# A minibinder against an RNase H-like protein of Austropuccinia psidii

An arginine stands out at this site, where a lysine-bearing loop runs into a helix with an exposed leucine and isoleucine. It belongs to the target, the reverse transcriptase RNase H-like domain-containing protein of Austropuccinia psidii MF-1.

Target sequence: MPDFKLPFKLYTDASGDGFGASLHQVQVLNDKPVEGPISFISRQIKPTEARYGASQMECLCLVWALEELNYFLEGCAFEVITDFTTVKLLLNMKTPKRHMLRWQIAIQENRGNMTIFHKDGNIYKNCRFTKQMAITESY

Starting minibinder, 79 residues: SKELKLEVAKQYLKMVQARLNGEPYFNEETGETIVFGKDPAANYPELRELTPEDKADLKDFIPWLKKKIARLEAEIAAQ

Backbone model:
Amino acid sequence: MPDFKLPFKLYTDASGDGFGASLHQVQVLNDKPVEGPISFISRQIKPTEARYGASQMECLCLVWALEELNYFLEGCAFEVITDFTTVKLLLNMKTPKRHMLRWQIAIQENRGNMTIFHKDGNIYKNCRFTKQMAITESY
Amino acid sequence: SKELKLEVAKQYLKMVQARLNGEPYFNEETGETIVFGKDPAANYPELRELTPEDKADLKDFIPWLKKKIARLEAEIAAQ
């Protein structure tokens, strides 16, 4: 059961021929922090999307997850665990096509309540973004 | 917030219009100027002259962005 007063955690992964995302939340249960699942979503990539490179696929996966899970995420603080290098490349792109421009806008619209962490195994690293093109990371 | 969404949409509209016109874009929020097509210090490989295809693509994007801005302005006014 979600608690909309607490932050969410969003995990995304684009692999094989599909997208996956899981929404979690850490809640205190019997004085212990417990991370539990809230929602899982997935879909197959479309034929038109098969042309995208791996980096574009990771970014589209994040944009898709933000849209599909908007009910939980809107108005709430949340962390995203994803390939930060790929997201940074998208946000710094100077000559994007209009679909990538839409992806950039979708990500930037969440910069006020979203913090992106890199999914490098056992190490999470905070990401710094400028207001113009990126999510501002706190800490 | 809807105000942030509107700010983002307006920034992108200004950037796309400047890109199409080959003009510098000054970001009032950061104080930085983006010079499209000339950025040797930034090492961005996509800073090339727009092809006719690229121009058409950006021109097709502007109506969508203006509609988004109008919707957001109406929603904010109704708050």
């Amino acid at each position: 059961m979600p608690d909309f007063k607490l932050p969410f955690k969003l995990y995304t992964d684009a692999s094989g021929d599909g997208f996956g995302a899981s929404l979690h939340q850490v809640q205190v249960l019997n004085d212990k922090p417990v991370e539990g699942p809230i929602s899982f979503i997935s879909r197959q990539i479309k034929p038109t999307e098969a042309r995208y490179g791996a980096s574009q696929m990771e970014c589209l996966c994040l944009v898709w997850a933000l849209e599909e899970l908007n009910y939980f995420l809107e108005g709430c603080a949340f962390e995203v665990i994803t390939d930060f290098t790929t997201v940074k490349l998208l946000l710094n792109m100077k000559t994007p096509k209009r679909h990538m421009l839409r992806w950039q806008i979708a990500i930037q619209e969440n910069r006020g309540n979203m913090t992106i962490f890199h999914k490098d195994g056992n190490i999470y690293k905070n990401c710094r973004f400028t207001k113009q093109m990126a999510i501002t990371e706190s800490y | 917030s809807k105000e942030l969404k509107l700010e983002v949409a307006k920034q992108y509209l200004k950037m796309v219009q400047a890109r199409l016109n080959g003009e510098p874009y000054f970001n009032e929020e950061t104080g930085e100027t983006i010079v499209f097509g000339k950025d040797p210090a930034a090492n961005y490989p996509e800073l090339r002259e727009l092809t006719p295809e690229d121009k058409a693509d950006l021109k097709d994007f502007i109506p969508w962005l203006k509609k988004k801005i109008a919707r957001l302005e109406a929603e904010i006014a109704a708050q």

That arginine, target Arg98, forms salt bridges with Asp57 and Asp60 on the binder's second helix. Nearby, binder Phe61 and the first helix's Tyr12 cover target Leu101 and Ile105, while a binder loop rests against target Lys94.

All structures here are predictions, and every effect on binding is computed from them rather than measured. Each variant is compared with the parent sequence, the best design up to that point.

Variant 1. Between the parent sequence and Y12F+F61L, the better predicted binder is the parent, by far. Binder Tyr12 hydrogen-bonds to target Gln104, and binder Phe61 lies against target Arg98, Leu101, Arg102 and Ile105. The variant cannot be placed reliably on the target. The missing hydroxyl, the missing ring or both could be responsible.

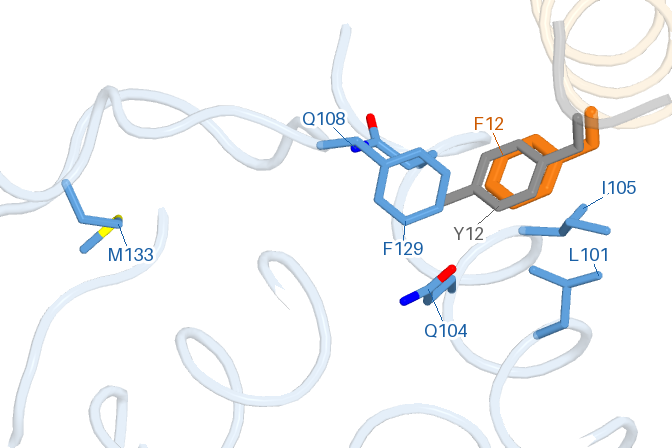
Y12F, with the old side chain gray, the new one orange and target residues, including Leu101, Gln104 and Ile105, blue. In every panel, a dashed line is a polar contact in that particular model; the text counts only contacts that most of the models share.

Variant 2. L4F+N27D+L47F is expected to weaken binding. On the first helix, Phe4 keeps leucine's contact with target Arg111 and adds Glu109, but in the binder loop Phe47 loses target Lys94. Strand position 27 has no steady contact either way. Binder Glu7 and Val8 also let go of target Arg111 and Ile105, respectively, so the larger rings may disturb the surrounding fit.

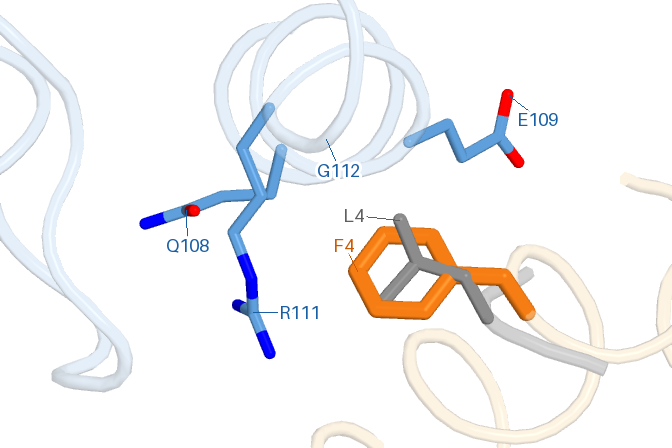
L4F beside target Gln108, Glu109 and Arg111.

Variant 3. K5R+F61L+W64Y greatly weakens predicted binding. In the parent sequence, Lys5 touches target Glu109, while Phe61 and Trp64 both lean on target Arg102. No dependable complex emerges. F61L also appears in variant 1, which casts suspicion on losing that ring without isolating it.

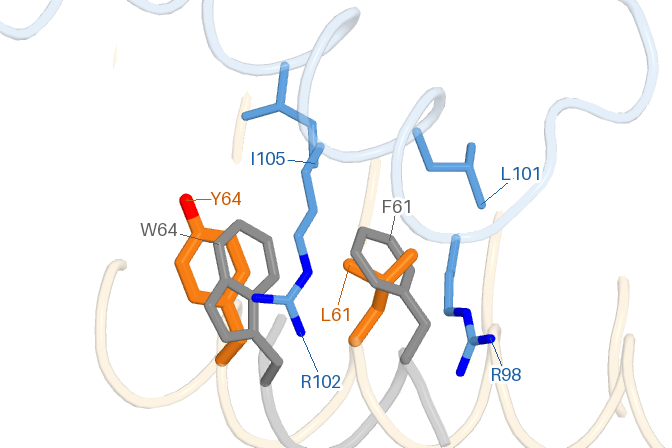
F61L+W64Y near target Arg98, Leu101, Arg102 and Ile105.

Variant 4. Here L4R+E29R+E32Q sharply lowers modelled binding, leaving the binder's position uncertain. Beforehand, binder Leu4 rests on target Arg111, loop residue Glu29 grazes target Lys131, and strand residue Glu32 has no steady partner. All three substitutions make the binder more positive, plausibly a poor match for a site rich in lysine and arginine.

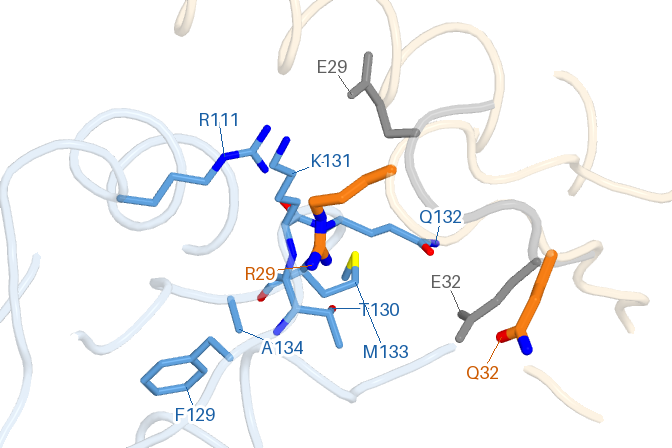
E29R+E32Q laid onto the parent's pose, near target Arg111, Lys131 and Met133.

Variant 5. Y25F+E29D is likely an improvement. Binder position 25, on the first strand, has no steady target contact with or without its hydroxyl, and shortening Glu29 removes only a glancing touch on target Lys131. The contacts do not explain the gain. Both substitutions pass into the parent sequence.

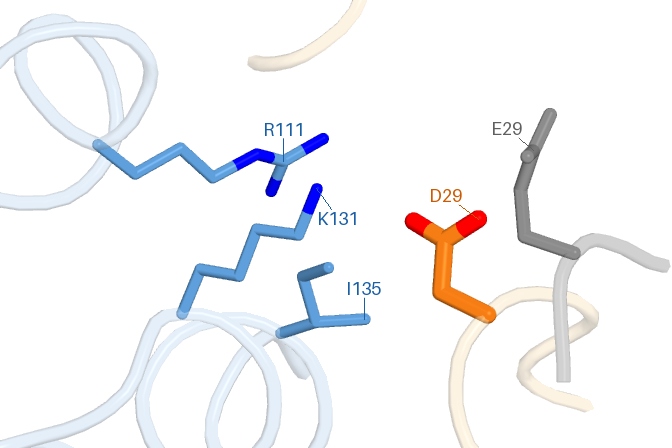
E29D with target Arg111, Lys131 and Ile135.

Variant 6. Y12H+D57A, assessed against the target, gives a large loss in predicted affinity and no trustworthy placement. Histidine offers less surface than binder Tyr12 spreads over target Leu101, Gln104 and Ile105. Alanine cannot replace the salt bridge from binder Asp57 to target Arg98. Either loss might be enough.

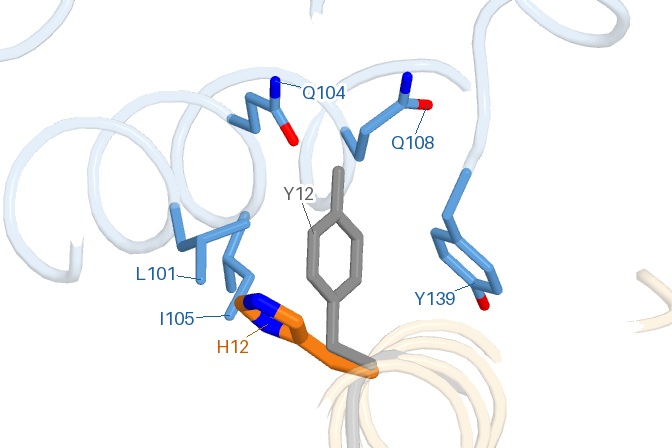
Y12H overlaid on the parent's pose, facing target Leu101, Gln104 and Ile105.

Variant 7. Of the parent sequence and E32R+L47M+D57Y, the parent is predicted to bind far better. Its Glu32 brushes target Lys94, its Leu47 sits against that lysine, and its Asp57 pairs with target Arg98. The variant finds no settled arrangement, perhaps because it removes acids near both basic residues and adds a positive charge.

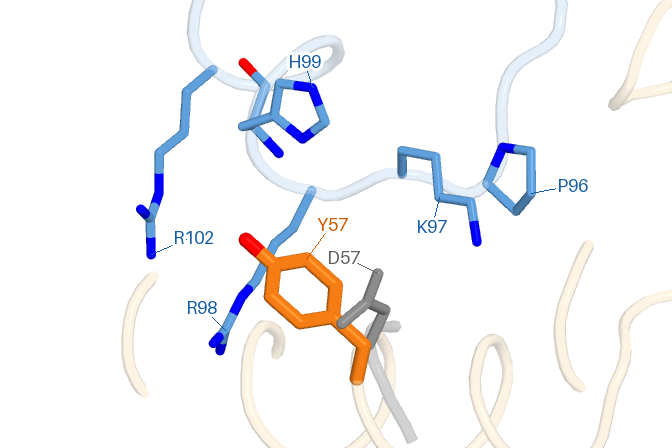
D57Y laid onto the parent's pose, by target Lys97, Arg98 and Arg102.

Variant 8. K5R+M15F+N27T is expected to reduce binding. Binder Arg5 keeps lysine's contact with target Glu109, and position 27 still has no steady partner. On the first helix, Met15 only skims target Leu101, whereas Phe15 presses on both Leu101 and Lys94. The binder shifts, however, suggesting that the added contact comes at a cost to the overall fit.

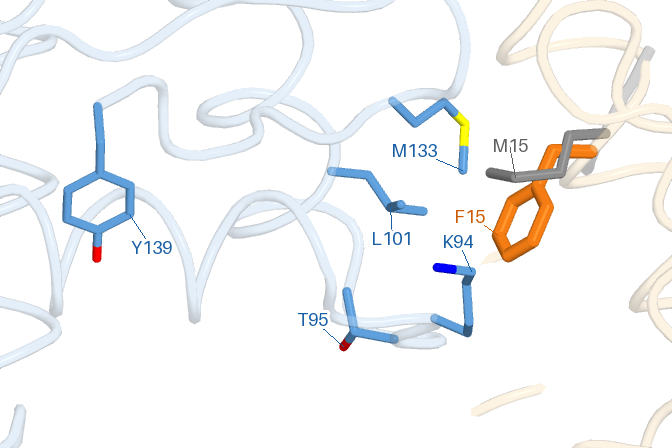
M15F among target Lys94, Thr95 and Leu101.

Variant 9. T30I+L47I+F61Y severely weakens computed binding. In the binder's loops, Ile30 gains a contact with target Gln108 and Ile47 retains target Lys94. Binder Tyr61 hydrogen-bonds to the backbone of target Arg98 and still covers Leu101, but loses Arg102 and Ile105 as the binder moves. The new hydrogen bond may be poor compensation for phenylalanine's broader packing.

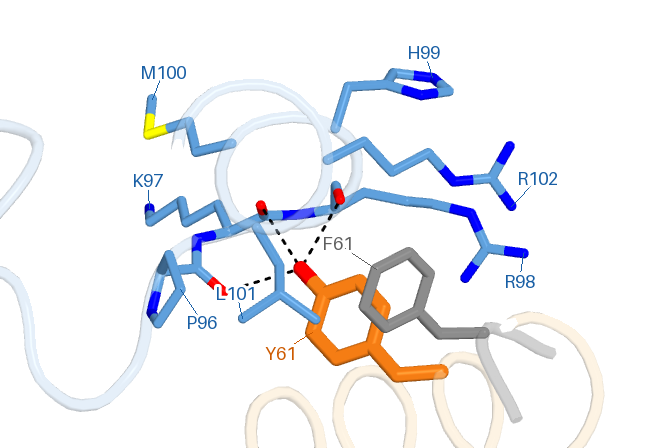
F61Y with target Arg98, Leu101 and Arg102.

Variant 10. Here K5L+D54E lowers predicted binding steeply, and the complex is poorly defined. Binder Lys5 had lain against target Glu109, while Asp54, on the second helix, touched target Pro96 and paired with Lys97. Leucine removes a complementary charge, and glutamate keeps its charge but may reach too far.

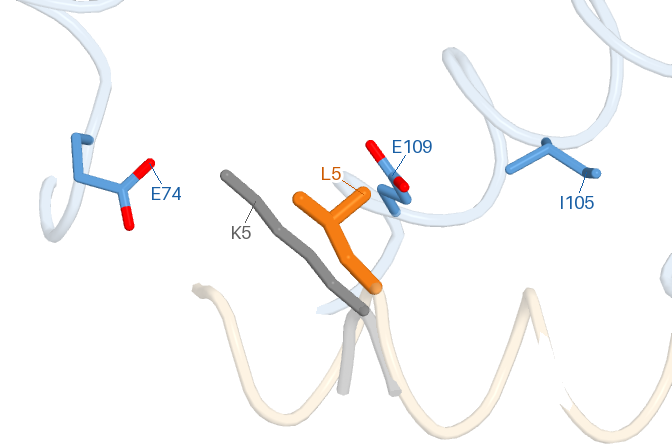
K5L superimposed on the parent's pose, near target Glu74, Ile105 and Glu109.

Variant 11. R19E+D54M is likely a major setback. Arg19, on the first helix, hydrogen-bonds to the backbone of target Lys94 and lies on Pro96, whereas Glu19 touches only target Thr95. Binder Met54 gives up target Pro96 and the Lys97 salt bridge, scarcely reaching Thr95. Neither new side chain can reproduce the old polar link, which probably loosens the hold on this target loop.

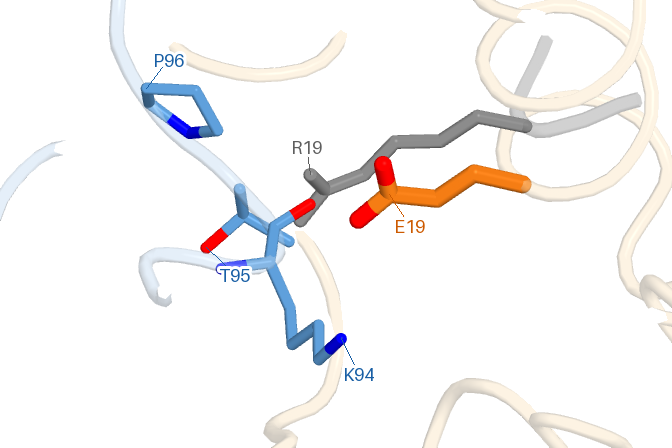
R19E beside target Lys94, Thr95 and Pro96.

Variant 12. V8A+D57G, modelled against the target, shows a large drop in affinity, with no reliable docking. Alanine trims the first helix's Val8, which fits against target Ile105, Gln108 and Glu109. Glycine removes the salt bridge to target Arg98 and may also destabilize the binder's second helix.

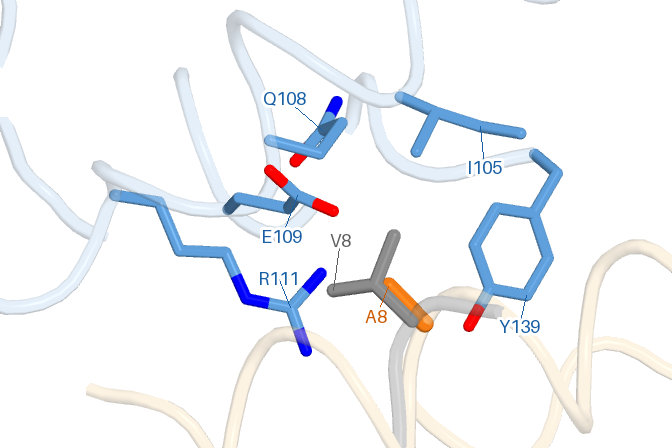
V8A laid onto the parent's pose, opposite target Ile105, Gln108 and Glu109.

Variant 13. Between the parent sequence and S1M+E7K+A41P, the better predicted binder is the variant. Binder loop positions 1 and 41 make no steady contact before or after. On the first helix, E7K trades a salt bridge with target Arg111 for a like charge close by, normally a penalty. Elsewhere, binder Glu46 gains a hydrogen bond to the backbone of target Lys94, which may help, but the substituted residues' own contacts do not explain the result. All three are carried forward.

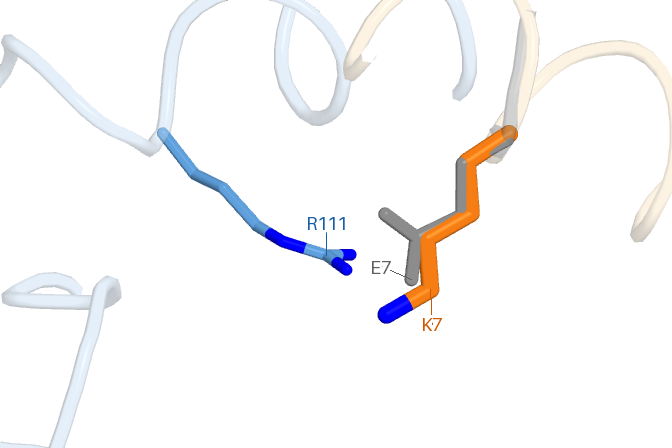
E7K next to target Arg111.

Variant 14. R19N+E46I+D57I is expected to weaken binding drastically. Binder Arg19 and Glu46 both hydrogen-bond to the backbone of target Lys94, and binder Asp57 holds target Arg98 by backbone and side chain. Asparagine has a shorter reach, and isoleucine's side chain makes no polar bonds, which could explain why no convincing complex forms.

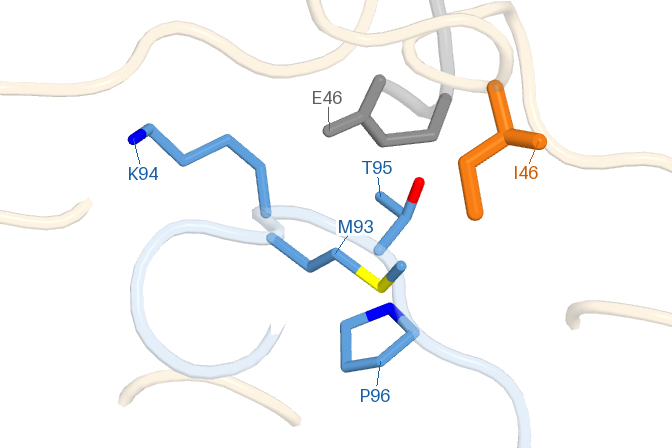
E46I alongside target Lys94, Thr95 and Pro96.

Variant 15. E46M+W64F+L65I strongly weakens modelled binding and leaves the placement unresolved. Methionine removes the binder's acid beside target Lys94 and Thr95, and phenylalanine shrinks the ring lying on target Arg102. Leu65, on the second helix, hardly reaches target Ile105, so any effect there may act through the binder's own packing.

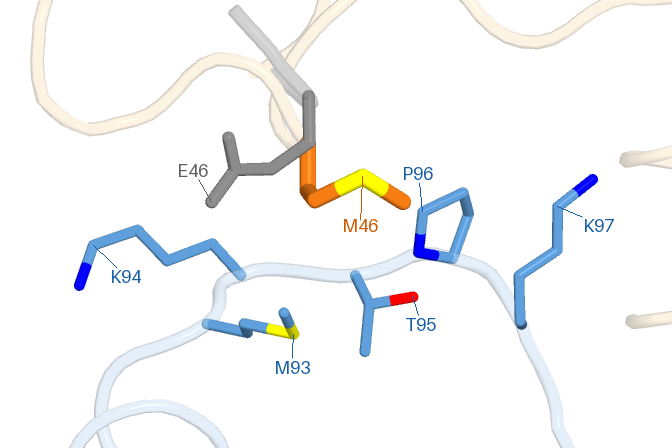
E46M overlaid on the parent's pose, by target Lys94, Thr95 and Lys97.

Variant 16. Here Y12W+L65M lowers predicted binding by a wide margin. Binder Trp12 still covers target Leu101, Gln104 and Ile105 but lacks tyrosine's hydrogen bond to Gln104. Binder Met65 makes fuller contact with target Ile105 while binder Val8 loses it, and binder Met1 picks up target Asn113. As with Phe12 and His12, the tyrosine hydroxyl is gone, which suggests that it matters.

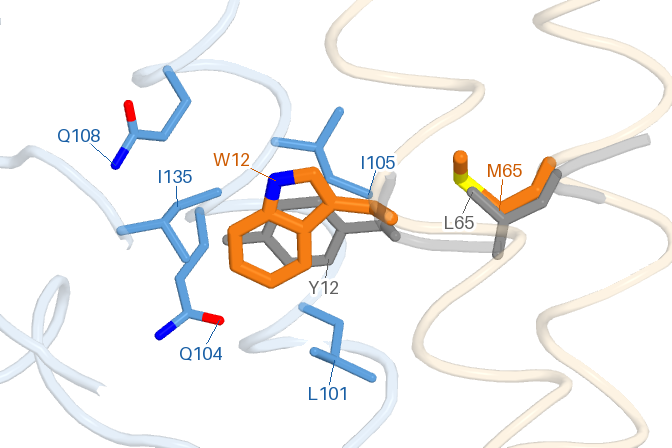
Y12W+L65M against target Leu101, Gln104 and Ile105.

Variant 17. M15V+W64E+L65F is likely a serious setback, with no clear binding arrangement. Binder Met15 and Leu65 only skim target Leu101 and Ile105, respectively, while binder Trp64 lies against target Arg102. Glutamate could in principle pair with that arginine, but it lacks tryptophan's broad face, and the other substitutions may upset the binder's core.

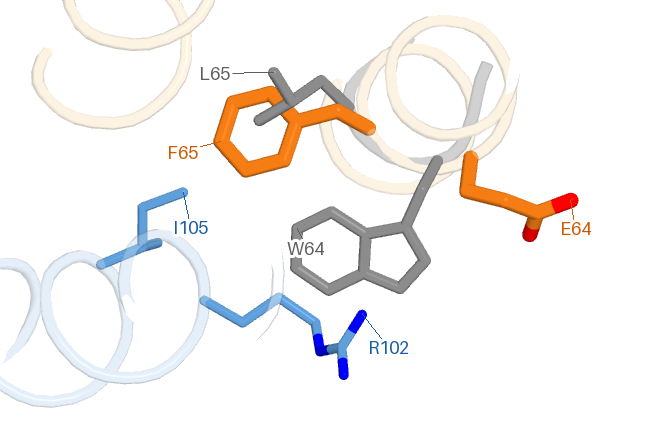
W64E+L65F laid onto the parent's pose, near target Arg102 and Ile105.

The best design overall is variant 13, which carries S1M+E7K+Y25F+E29D+A41P. It is predicted to bind far better than the starting design, with a confidently modelled interface.

Final sequence: MKELKLKVAKQYLKMVQARLNGEPFFNEDTGETIVFGKDPPANYPELRELTPEDKADLKDFIPWLKKKIARLEAEIAAQ

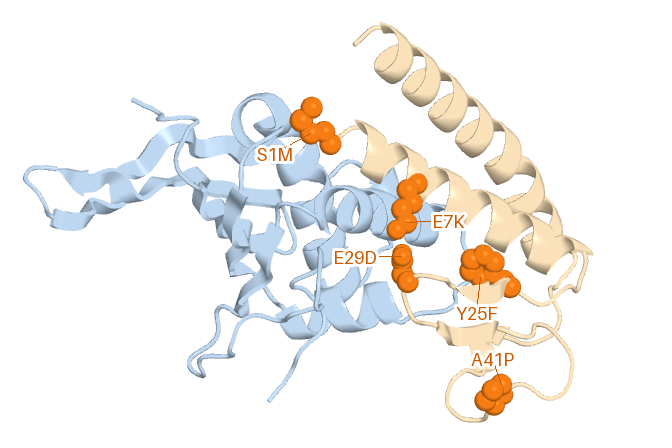
The whole final complex, with the target pale blue, the binder pale orange and side chains that differ from the start as orange spheres.

The predictions favor a hydrophobic centre over target Leu101 and Ile105. The binder supplies it with valine at 8, phenylalanine at 61 and a tyrosine at 12 that also hydrogen-bonds to target Gln104. Tryptophan at 64 covers target Arg102.

Around that centre, they favor mostly complementary charges. Binder Asp54 and Asp57 pair with target Lys97 and Arg98, and binder Arg19 and Glu46 hold the backbone of target Lys94, with binder Leu47 packed alongside. In the final model, binder Lys5, Asp29, Glu32 and Lys68 also form salt bridges with target Glu74, Arg111, Lys94 and Glu109, respectively.

The predictions disfavor swapping the central aromatics or removing the acids that face target Lys94, Lys97 and Arg98, and an added contact does not by itself signal a better design. The computed gains come from substitutions at or beyond the edge of the interface that leave its centre intact. Since every variant combines substitutions, the preference at any single position remains an inference.